The target was the PTS EIIB type-4 domain-containing protein from Bacillota.

Target sequence: MSTKIKLARIDKRLLHATVALNWNQFIDADNVLIVDPDYVNDPFIADVMQLCLPKTMKVKIFSIEQFLEYINEGRNIKAMVIFPNLSVACDAVKAGFRTKEIQMPYPASRMMIKSLSDYFSEEDIEKIRYIQSQGIRMFFQTAPFDNKDYSIFKK

Starting minibinder sequence: MKVTKEEALEVINISKEMHIKKGAKDSAEYLEGLIEEVEEFPDEPSEKQINFMKKLYKALIKLMRKQ

Co-folded model of the target and the binder:
């Protein structure tokens, strides 16, 4: 018995309109696990998110350590996991988090992204490469109807 | 009940101001992020965007009344 990761996403806005309305209806998940050390002790943020979702969906905010304990306790849950940025996602992977893939939304700008350096700093690229080294695919996908775009992450 | 973009922004801003006064900077920052998202909605928001604003409006009113 284990936690099934139905979606793992990096999104600085955490649980916002696109995730709450589009992904929630599309992904068969019963839990939203937010991994954000800055917000873990703020019940207000969790309460807002919980009130914006169906009552059958549970929202929890964790530190990285709390998150790993939660998913490794053999719980029978279907999880949507949200990280605020690459740094937290990378740290979670370094601490032992494993999944098949992690998505990111496209940047809001019209920027044409042909390579990682067009958008990501050298520090971010190191984090991306570390995550990839652990067997986790990365791709852009903003909304459920968009195609998964692995192209720049393979370079 | 249909919540306009202006009505949603007003409630989010009121909640943000309350959290600033209490020194709850993380909550205020989160609410500022919601303001930015709603401000980016078109002048004629989609049905899904209206539903999000409605849920958010009700949630914030409920939480403010509990304080």
């Amino acid at each position: 018995m284990s936690t099934k990761i139905k979606l793992a996403r990096i999104d600085k806005r955490l649980l916002h309109a696109t995730v709450a309305l589009n992904w929630n209806q599309f992904i068969d998940a019963d839990n939203v696990l937010i991994v954000d050390p800055d917000y873990v002790n703020d019940p207000f943020i969790a309460d807002v998110m919980q009130l914006c979702l169906p009552k059958t969906m549970k929202v929890k905010i964790f530190s990285i350590e709390q998150f790993l304990e939660y998913i490794n306790e053999g719980r029978n849950i279907k999880a949507m996991v949200i990280f605020p940025n690459l740094s937290v996602a990378c740290d979670a992977v370094k601490a032992g988090f494993r999944t098949k893939e992690i998505q990111m939304p496209y940047p809001a700008s019209r920027m044409m992204i042909k390579s990682l350096s067009d958008y990501f700093s050298e520090e971010d690229i190191e984090k991306i490469r570390y995550i990839q080294s652990q067997g986790i695919r990365m791709f852009f996908q903003t909304a459920p109807f968009d195609n998964k775009d692995y192209s720049i992450f393979k370079k | 009940m249909k919540v306009t973009k202006e009505e949603a922004l007003e409630v989010i801003n009121i909640s943000k101001e309350m959290h600033i006064k209490k020194g709850a900077k993380d909550s205020a920052e989160y609410l500022e992020g919601l303001i930015e998202e709603v401000e980016e909605f078109p002048d004629e928001p989609s049905e899904k965007q209206i539903n999000f604003m409605k849920k958010l409006y009700k949630a914030l009113i409920k939480l403010m009344r509990k304080q």

All structures and binding changes described here were predicted by a computational model, and none was measured.

## Design 1: L60Y

The mutation L60Y, in helix 3 of the binder, was predicted to weaken binding greatly relative to the starting sequence, which remained the incumbent. Leucine had rested against target F44, whereas the tyrosine variant could not be placed reliably on the target. The larger, more polar side chain may not have fitted beside that ring.

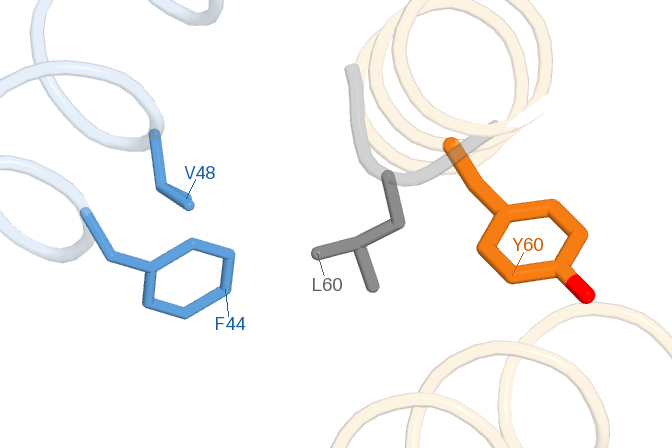
L60Y overlaid on the earlier pose near target F44 and V48, with the old side chain in gray, the new one in orange and target residues in blue. Throughout, dashed lines are the polar contacts of just the one model drawn; a bond that most other predictions lack is treated as absent in the text.

## Design 2: E37Q

In helix 2, E37Q left predicted binding essentially unchanged and was not adopted. Glutamate had hydrogen-bonded to target H16 and the backbone of A17, while glutamine only grazed target L14 and L15. Binder F52 also lost target A17, and binder D26 neared the like-charged target D42. New contacts, from binder Y30 to target Y39 and binder K55 to target L21, may have offset these costs.

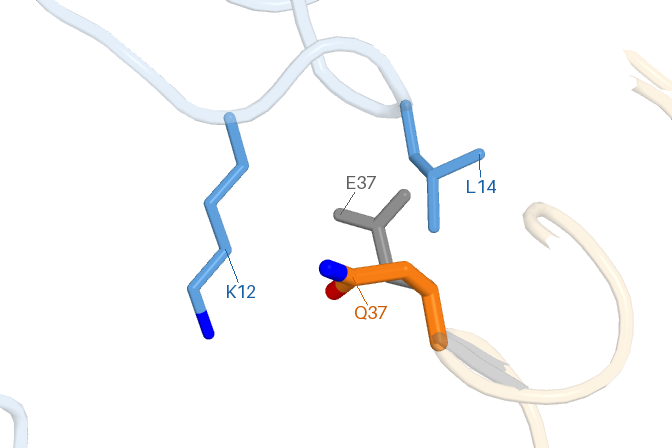
E37Q near target K12 and L14, with the old binder overlaid on the new pose.

## Design 3: L63A

Shortening a helix 3 side chain with L63A was predicted to weaken binding severely. Leucine had lain among target F44, D47, V48 and L51, and without it no dependable binding arrangement emerged. A lone methyl group probably could not cover this largely hydrophobic patch.

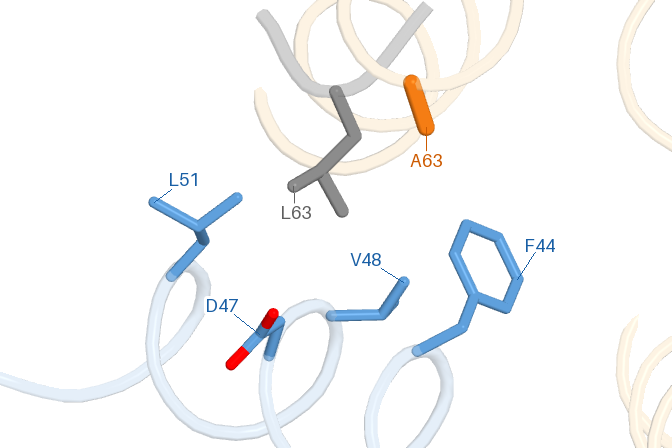
L63A with target F44, D47, V48 and L51.

## Design 4: K48E

The charge reversal K48E, in helix 3, was predicted to strengthen binding, and this design became the incumbent. The lysine's hydrogen bond to target N22 disappeared, and glutamate found no lasting partner. Elsewhere, however, binder E37 gained a salt bridge to target R13. The benefit therefore seemed indirect, perhaps arising from a more suitable overall charge or a small adjustment in seating.

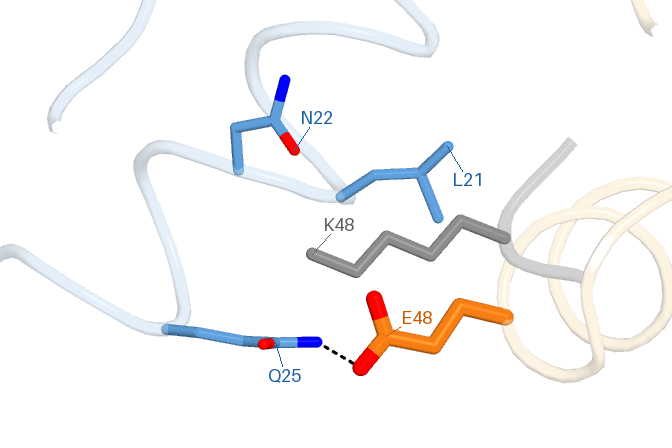
K48E with target L21, N22 and Q25.

## Design 5: H19A

Made on the new incumbent, H19A in helix 1 was predicted to weaken binding. Histidine had leaned against target F44, but alanine kept no consistent contact, and the salt bridge from binder E37 to target R13 was lost. The histidine ring likely helped to shield F44 from water.

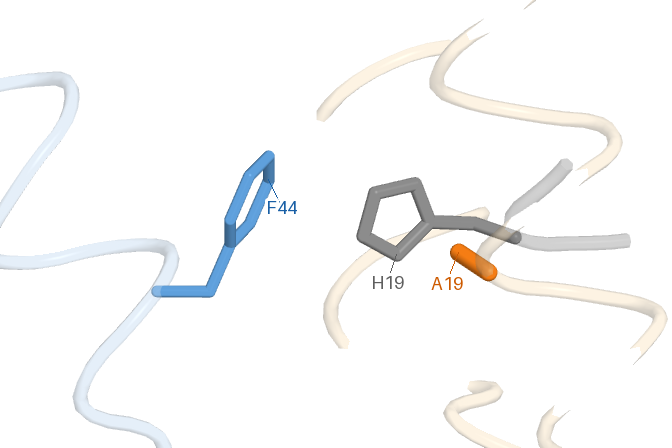
H19A beside target F44.

## Design 6: F52L

A large predicted weakening of binding followed F52L in helix 3. In the incumbent, this phenylalanine only brushed target L21, yet the leucine variant had no trustworthy placement. So slight a contact did not explain the loss, although the ring may have supported the binder's own helical packing.

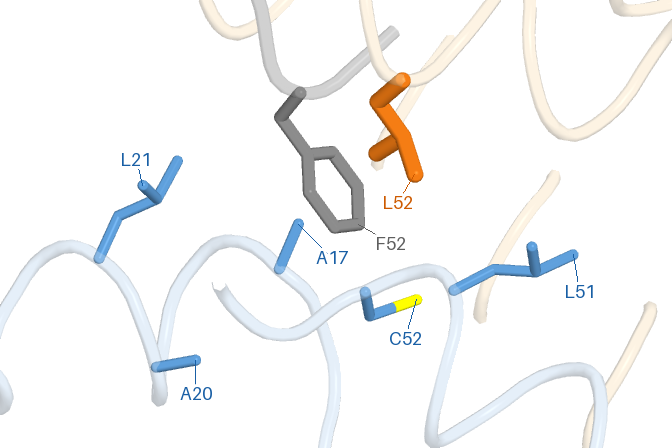
F52L with target A17, A20, L21, L51 and C52.

## Design 7: Y30F

Removing a hydroxyl group in helix 2 with Y30F was predicted to strengthen binding, and the mutation joined K48E in the incumbent. Phenylalanine retained the tyrosine's contacts with target I45, V48 and M49 and added one with target Y39. This nonpolar surface plausibly favored a ring with no polar group to strip of water.

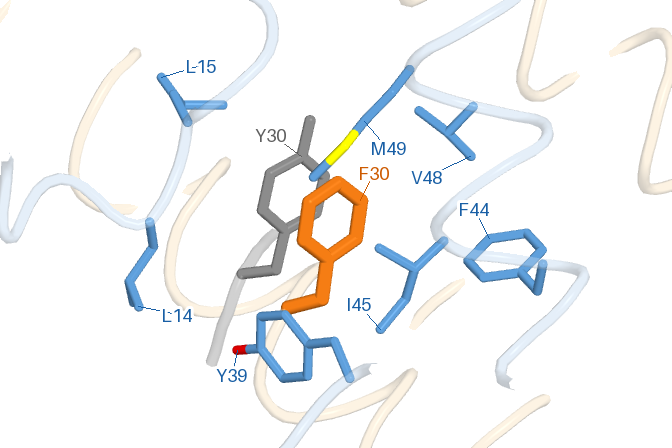
Y30F among target residues including Y39, I45, V48 and M49.

## Design 8: D26Y

One turn earlier in helix 2, D26Y was predicted to strengthen binding and was carried forward with K48E and Y30F. Aspartate had touched target Y39 but sat close to the negative charge of target D42. Tyrosine lay against target D38 and Y39 and hydrogen-bonded to D38, while binder E29 gained a hydrogen bond to target Y39. Both relief of repulsion and the added contacts may have contributed.

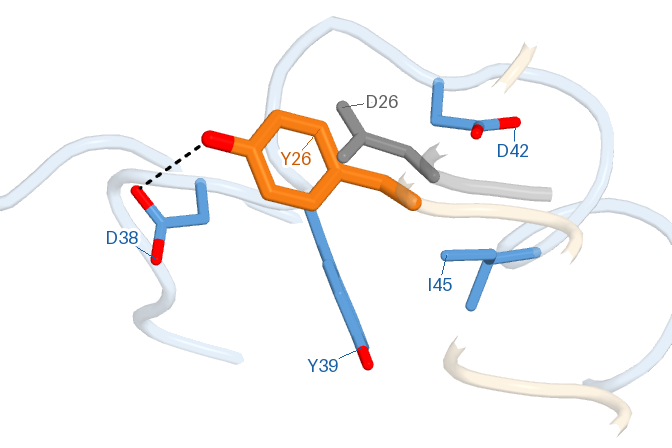
D26Y with target D38, Y39, D42 and I45.

## Design 9: S27R

With S27R in helix 2, binding was predicted to weaken. Serine had touched target F44 and hydrogen-bonded to target D42 through both backbone and side chain. Arginine formed a salt bridge with D42 and contacted target F44 and I45, but the hydrogen bonds from binder Y26 and E29 to target D38 and Y39 were lost. The charge pair apparently did not repay the disturbance of this close-fitting network.

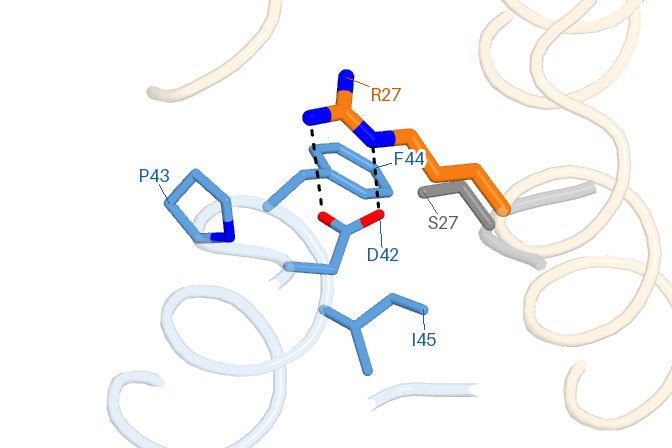
S27R with target D42, P43, F44 and I45.

## Design 10: L60Y

The helix 3 mutation L60Y, now made on the incumbent carrying K48E, Y30F and D26Y, was predicted to weaken binding sharply. Tyrosine met target F44 as leucine had, but the binder shifted. Binder Y26 lost its hydrogen bond to target D38, while binder E29 lost its bond to target Y39 and binder F30 its contact with that ring. As in design 1, the site appeared too tight for tyrosine.

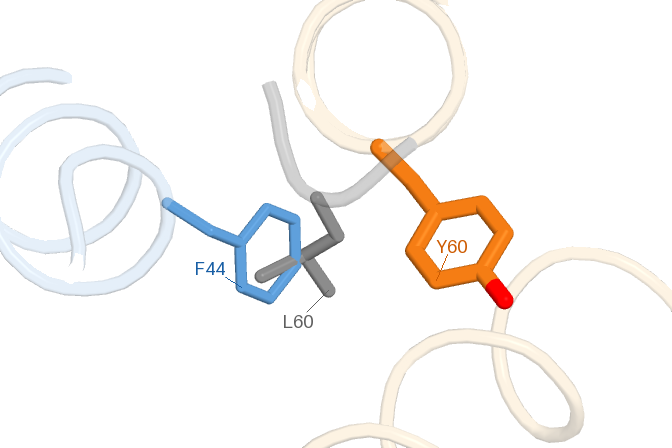
L60Y beside target F44, with the old binder overlaid on the new pose.

## Design 11: E37Q

Repeated on the current incumbent, E37Q in helix 2 was predicted to weaken binding greatly. Glutamate had lain against target R13 and H16, hydrogen-bonding to the latter. Glutamine bonded to target T18 instead, while binder Y26 lost its hydrogen bond to target D38 and binder F52 parted from target L15. A negative charge probably suited the area around R13, but the neutral result in design 2 suggested that its value depended on the rest of the interface.

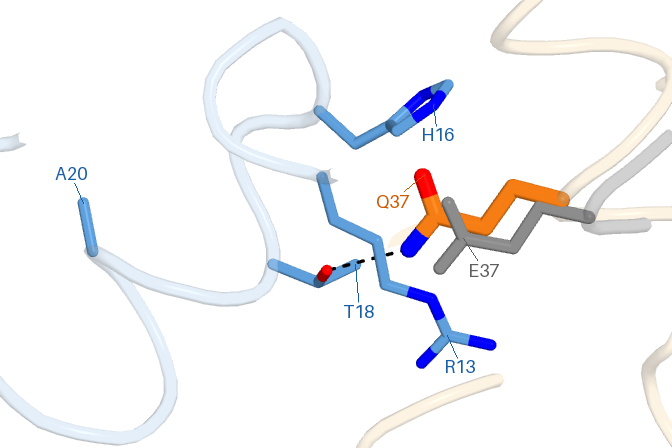
E37Q with target R13, H16, T18 and A20.

## Design 12: S27Y

Introducing S27Y into helix 2 was predicted to weaken binding drastically. Serine had fitted against target D42 and F44, whereas the tyrosine variant yielded no credible complex. Together with S27R, this suggested that the position needed a small side chain able to hydrogen-bond at short range.

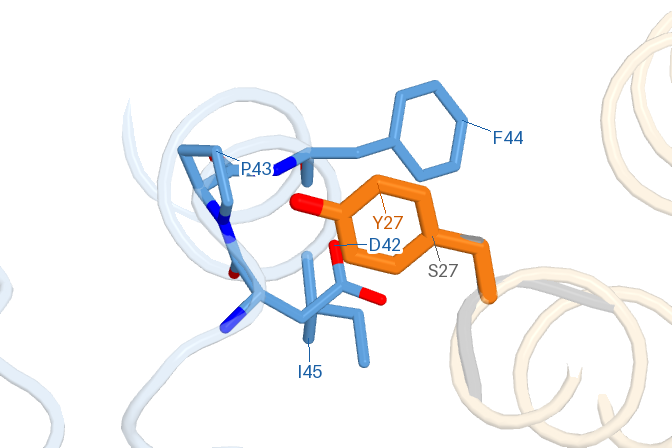
S27Y overlaid on the earlier pose, with target D42, P43, F44 and I45.

## Design 13: Y26L

The helix 2 mutation Y26L weakened predicted binding. Leucine only skimmed target D38, Y39, D42 and I45, giving up the tyrosine's close contacts and its hydrogen bond to D38. Binder E29 also lost its bond to target Y39. Since leucine is uncharged too, tyrosine seemed to offer more than the removal of the original aspartate's charge.

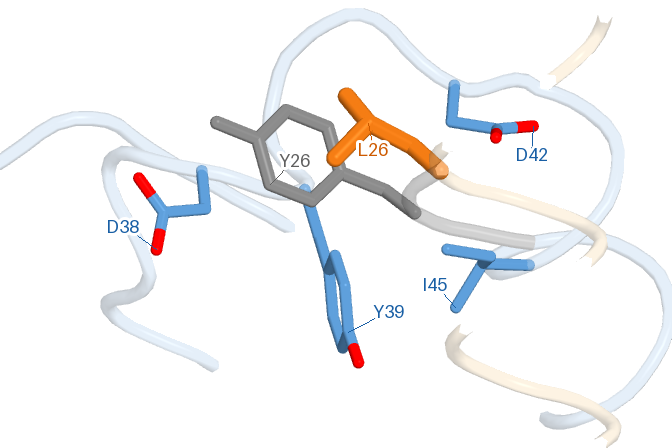
Y26L with target D38, Y39, D42 and I45.

## Design 14: E29Y

Also in helix 2, E29Y was predicted to weaken binding. Glutamate had rested against target Y39 and hydrogen-bonded to it, but the new ring scarcely reached that residue, and binder Y26 lost its bond to target D38. A flexible hydrogen-bond acceptor appeared to serve here better than another aromatic ring.

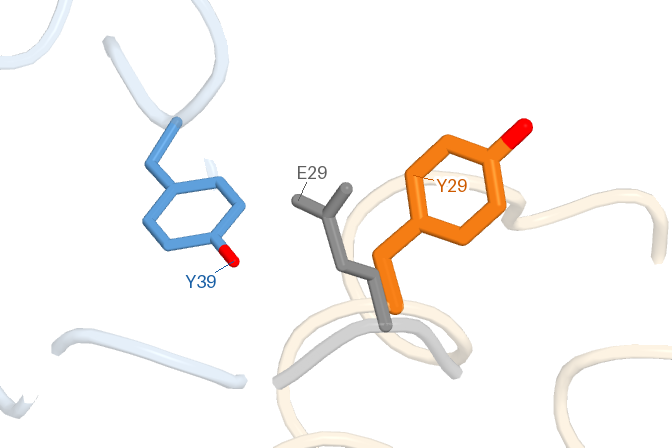
E29Y beside target Y39.

## Design 15: L63F

Enlarging a helix 3 side chain with L63F led to much weaker predicted binding. Phenylalanine kept the leucine's contacts with target F44, D47 and V48 but not with L51. Hydrophobicity alone was apparently insufficient, and the flat ring may have matched this surface less well than branched leucine.

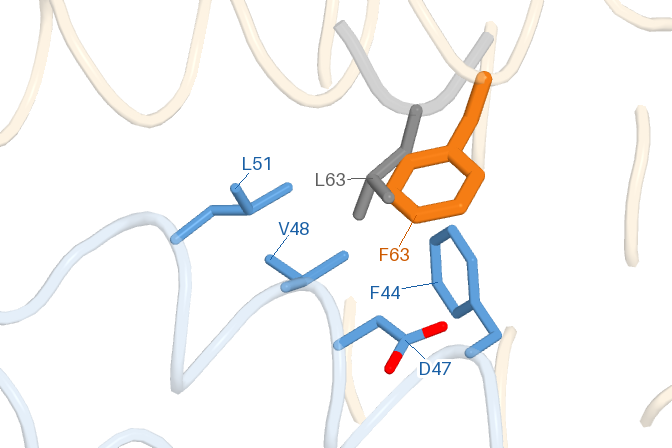
L63F with target F44, D47, V48 and L51.

## Design 16: S15F

In helix 1, S15F was predicted to weaken binding. Serine had made only glancing contact with target F44, and phenylalanine engaged it more fully, but binder L63 lost its contact with target V48. Extra bulk around F44 may have displaced packing that was worth more.

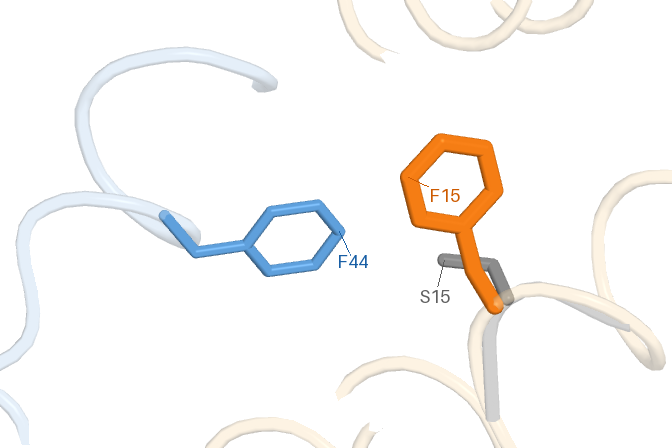
S15F beside target F44.

## Design 17: F52V

The helix 3 mutation F52V gave weaker predicted binding. In this incumbent, phenylalanine sat against target L15, V19 and A20, whereas valine met target T18. Binder F30 and E37 gained contacts with target L14, and binder L56 with target L15, but binder Y26 came away from target D38 and Y39. As with F52L, a smaller side chain seemed unable to maintain the binder's seating.

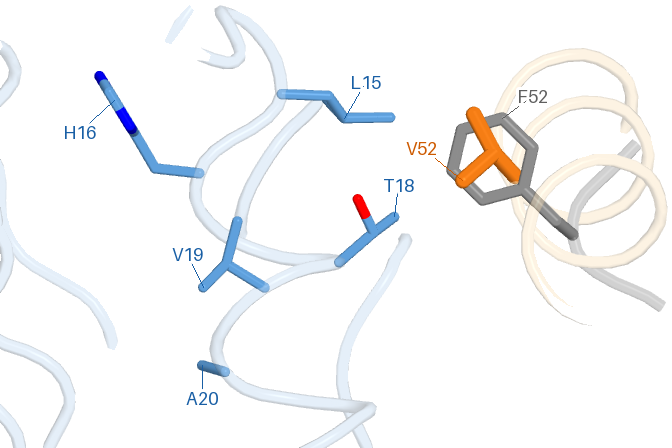
F52V with target L15, H16, T18, V19 and A20.

## Design 18: L63Q

Placing an amide in helix 3 with L63Q was predicted to weaken binding severely. Glutamine still touched target F44 and formed a hydrogen bond to target D47, but it lacked the leucine's contacts with target V48 and L51. The polar bond probably could not replace that hydrophobic fit.

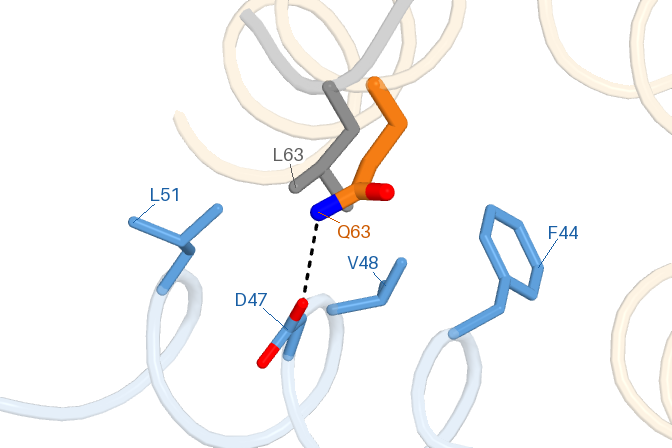
L63Q with target F44, D47, V48 and L51.

## Overall result and target preferences

Design 8, which combined D26Y, Y30F and K48E, was the best overall. It was predicted to bind far more strongly than the starting sequence, and its interface was modelled with confidence.

Final sequence: MKVTKEEALEVINISKEMHIKKGAKYSAEFLEGLIEEVEEFPDEPSEEQINFMKKLYKALIKLMRKQ

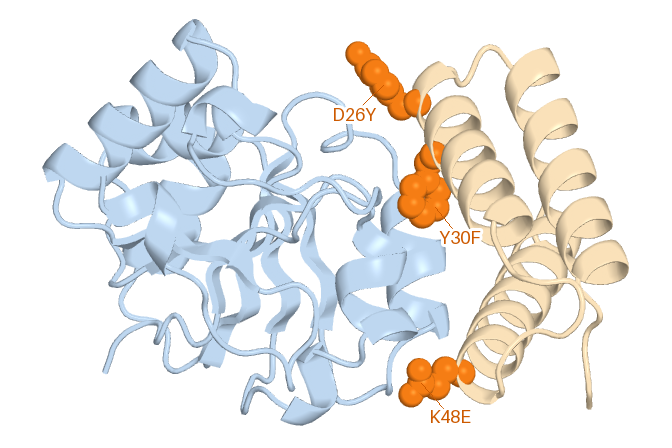
The whole final complex, with the target in pale blue, the binder in pale orange and the D26Y, Y30F and K48E side chains as orange spheres.

The predictions favored a closely fitted, mostly nonpolar cover for the target helix bearing F44, I45, V48 and L51. Binder H19, L31, L60 and L63 surrounded target F44, binder F30 spanned target Y39, I45 and V48, and binder K55, A59 and K62 lined target L51 and C52. Leucine was preferred at binder positions 60 and 63, histidine over alanine at 19, and phenylalanine at 30 and at 52, which covered a separate patch at target L15, V19 and A20.

Around this core, the predictions favored specific polar partners on the binder: tyrosine at 26 for target D38, a small serine at 27 for target D42, glutamate at 29 for target Y39 and, in the final interface, glutamate at 37 for target R13 and H16. Glutamate was also preferred to lysine at binder position 48, despite having no persistent contact. The changes to avoid, as modelled, were added bulk at binder positions 15, 27 and 60, a smaller residue at 52, a negative charge at 26, and a smaller, aromatic or polar replacement for L63.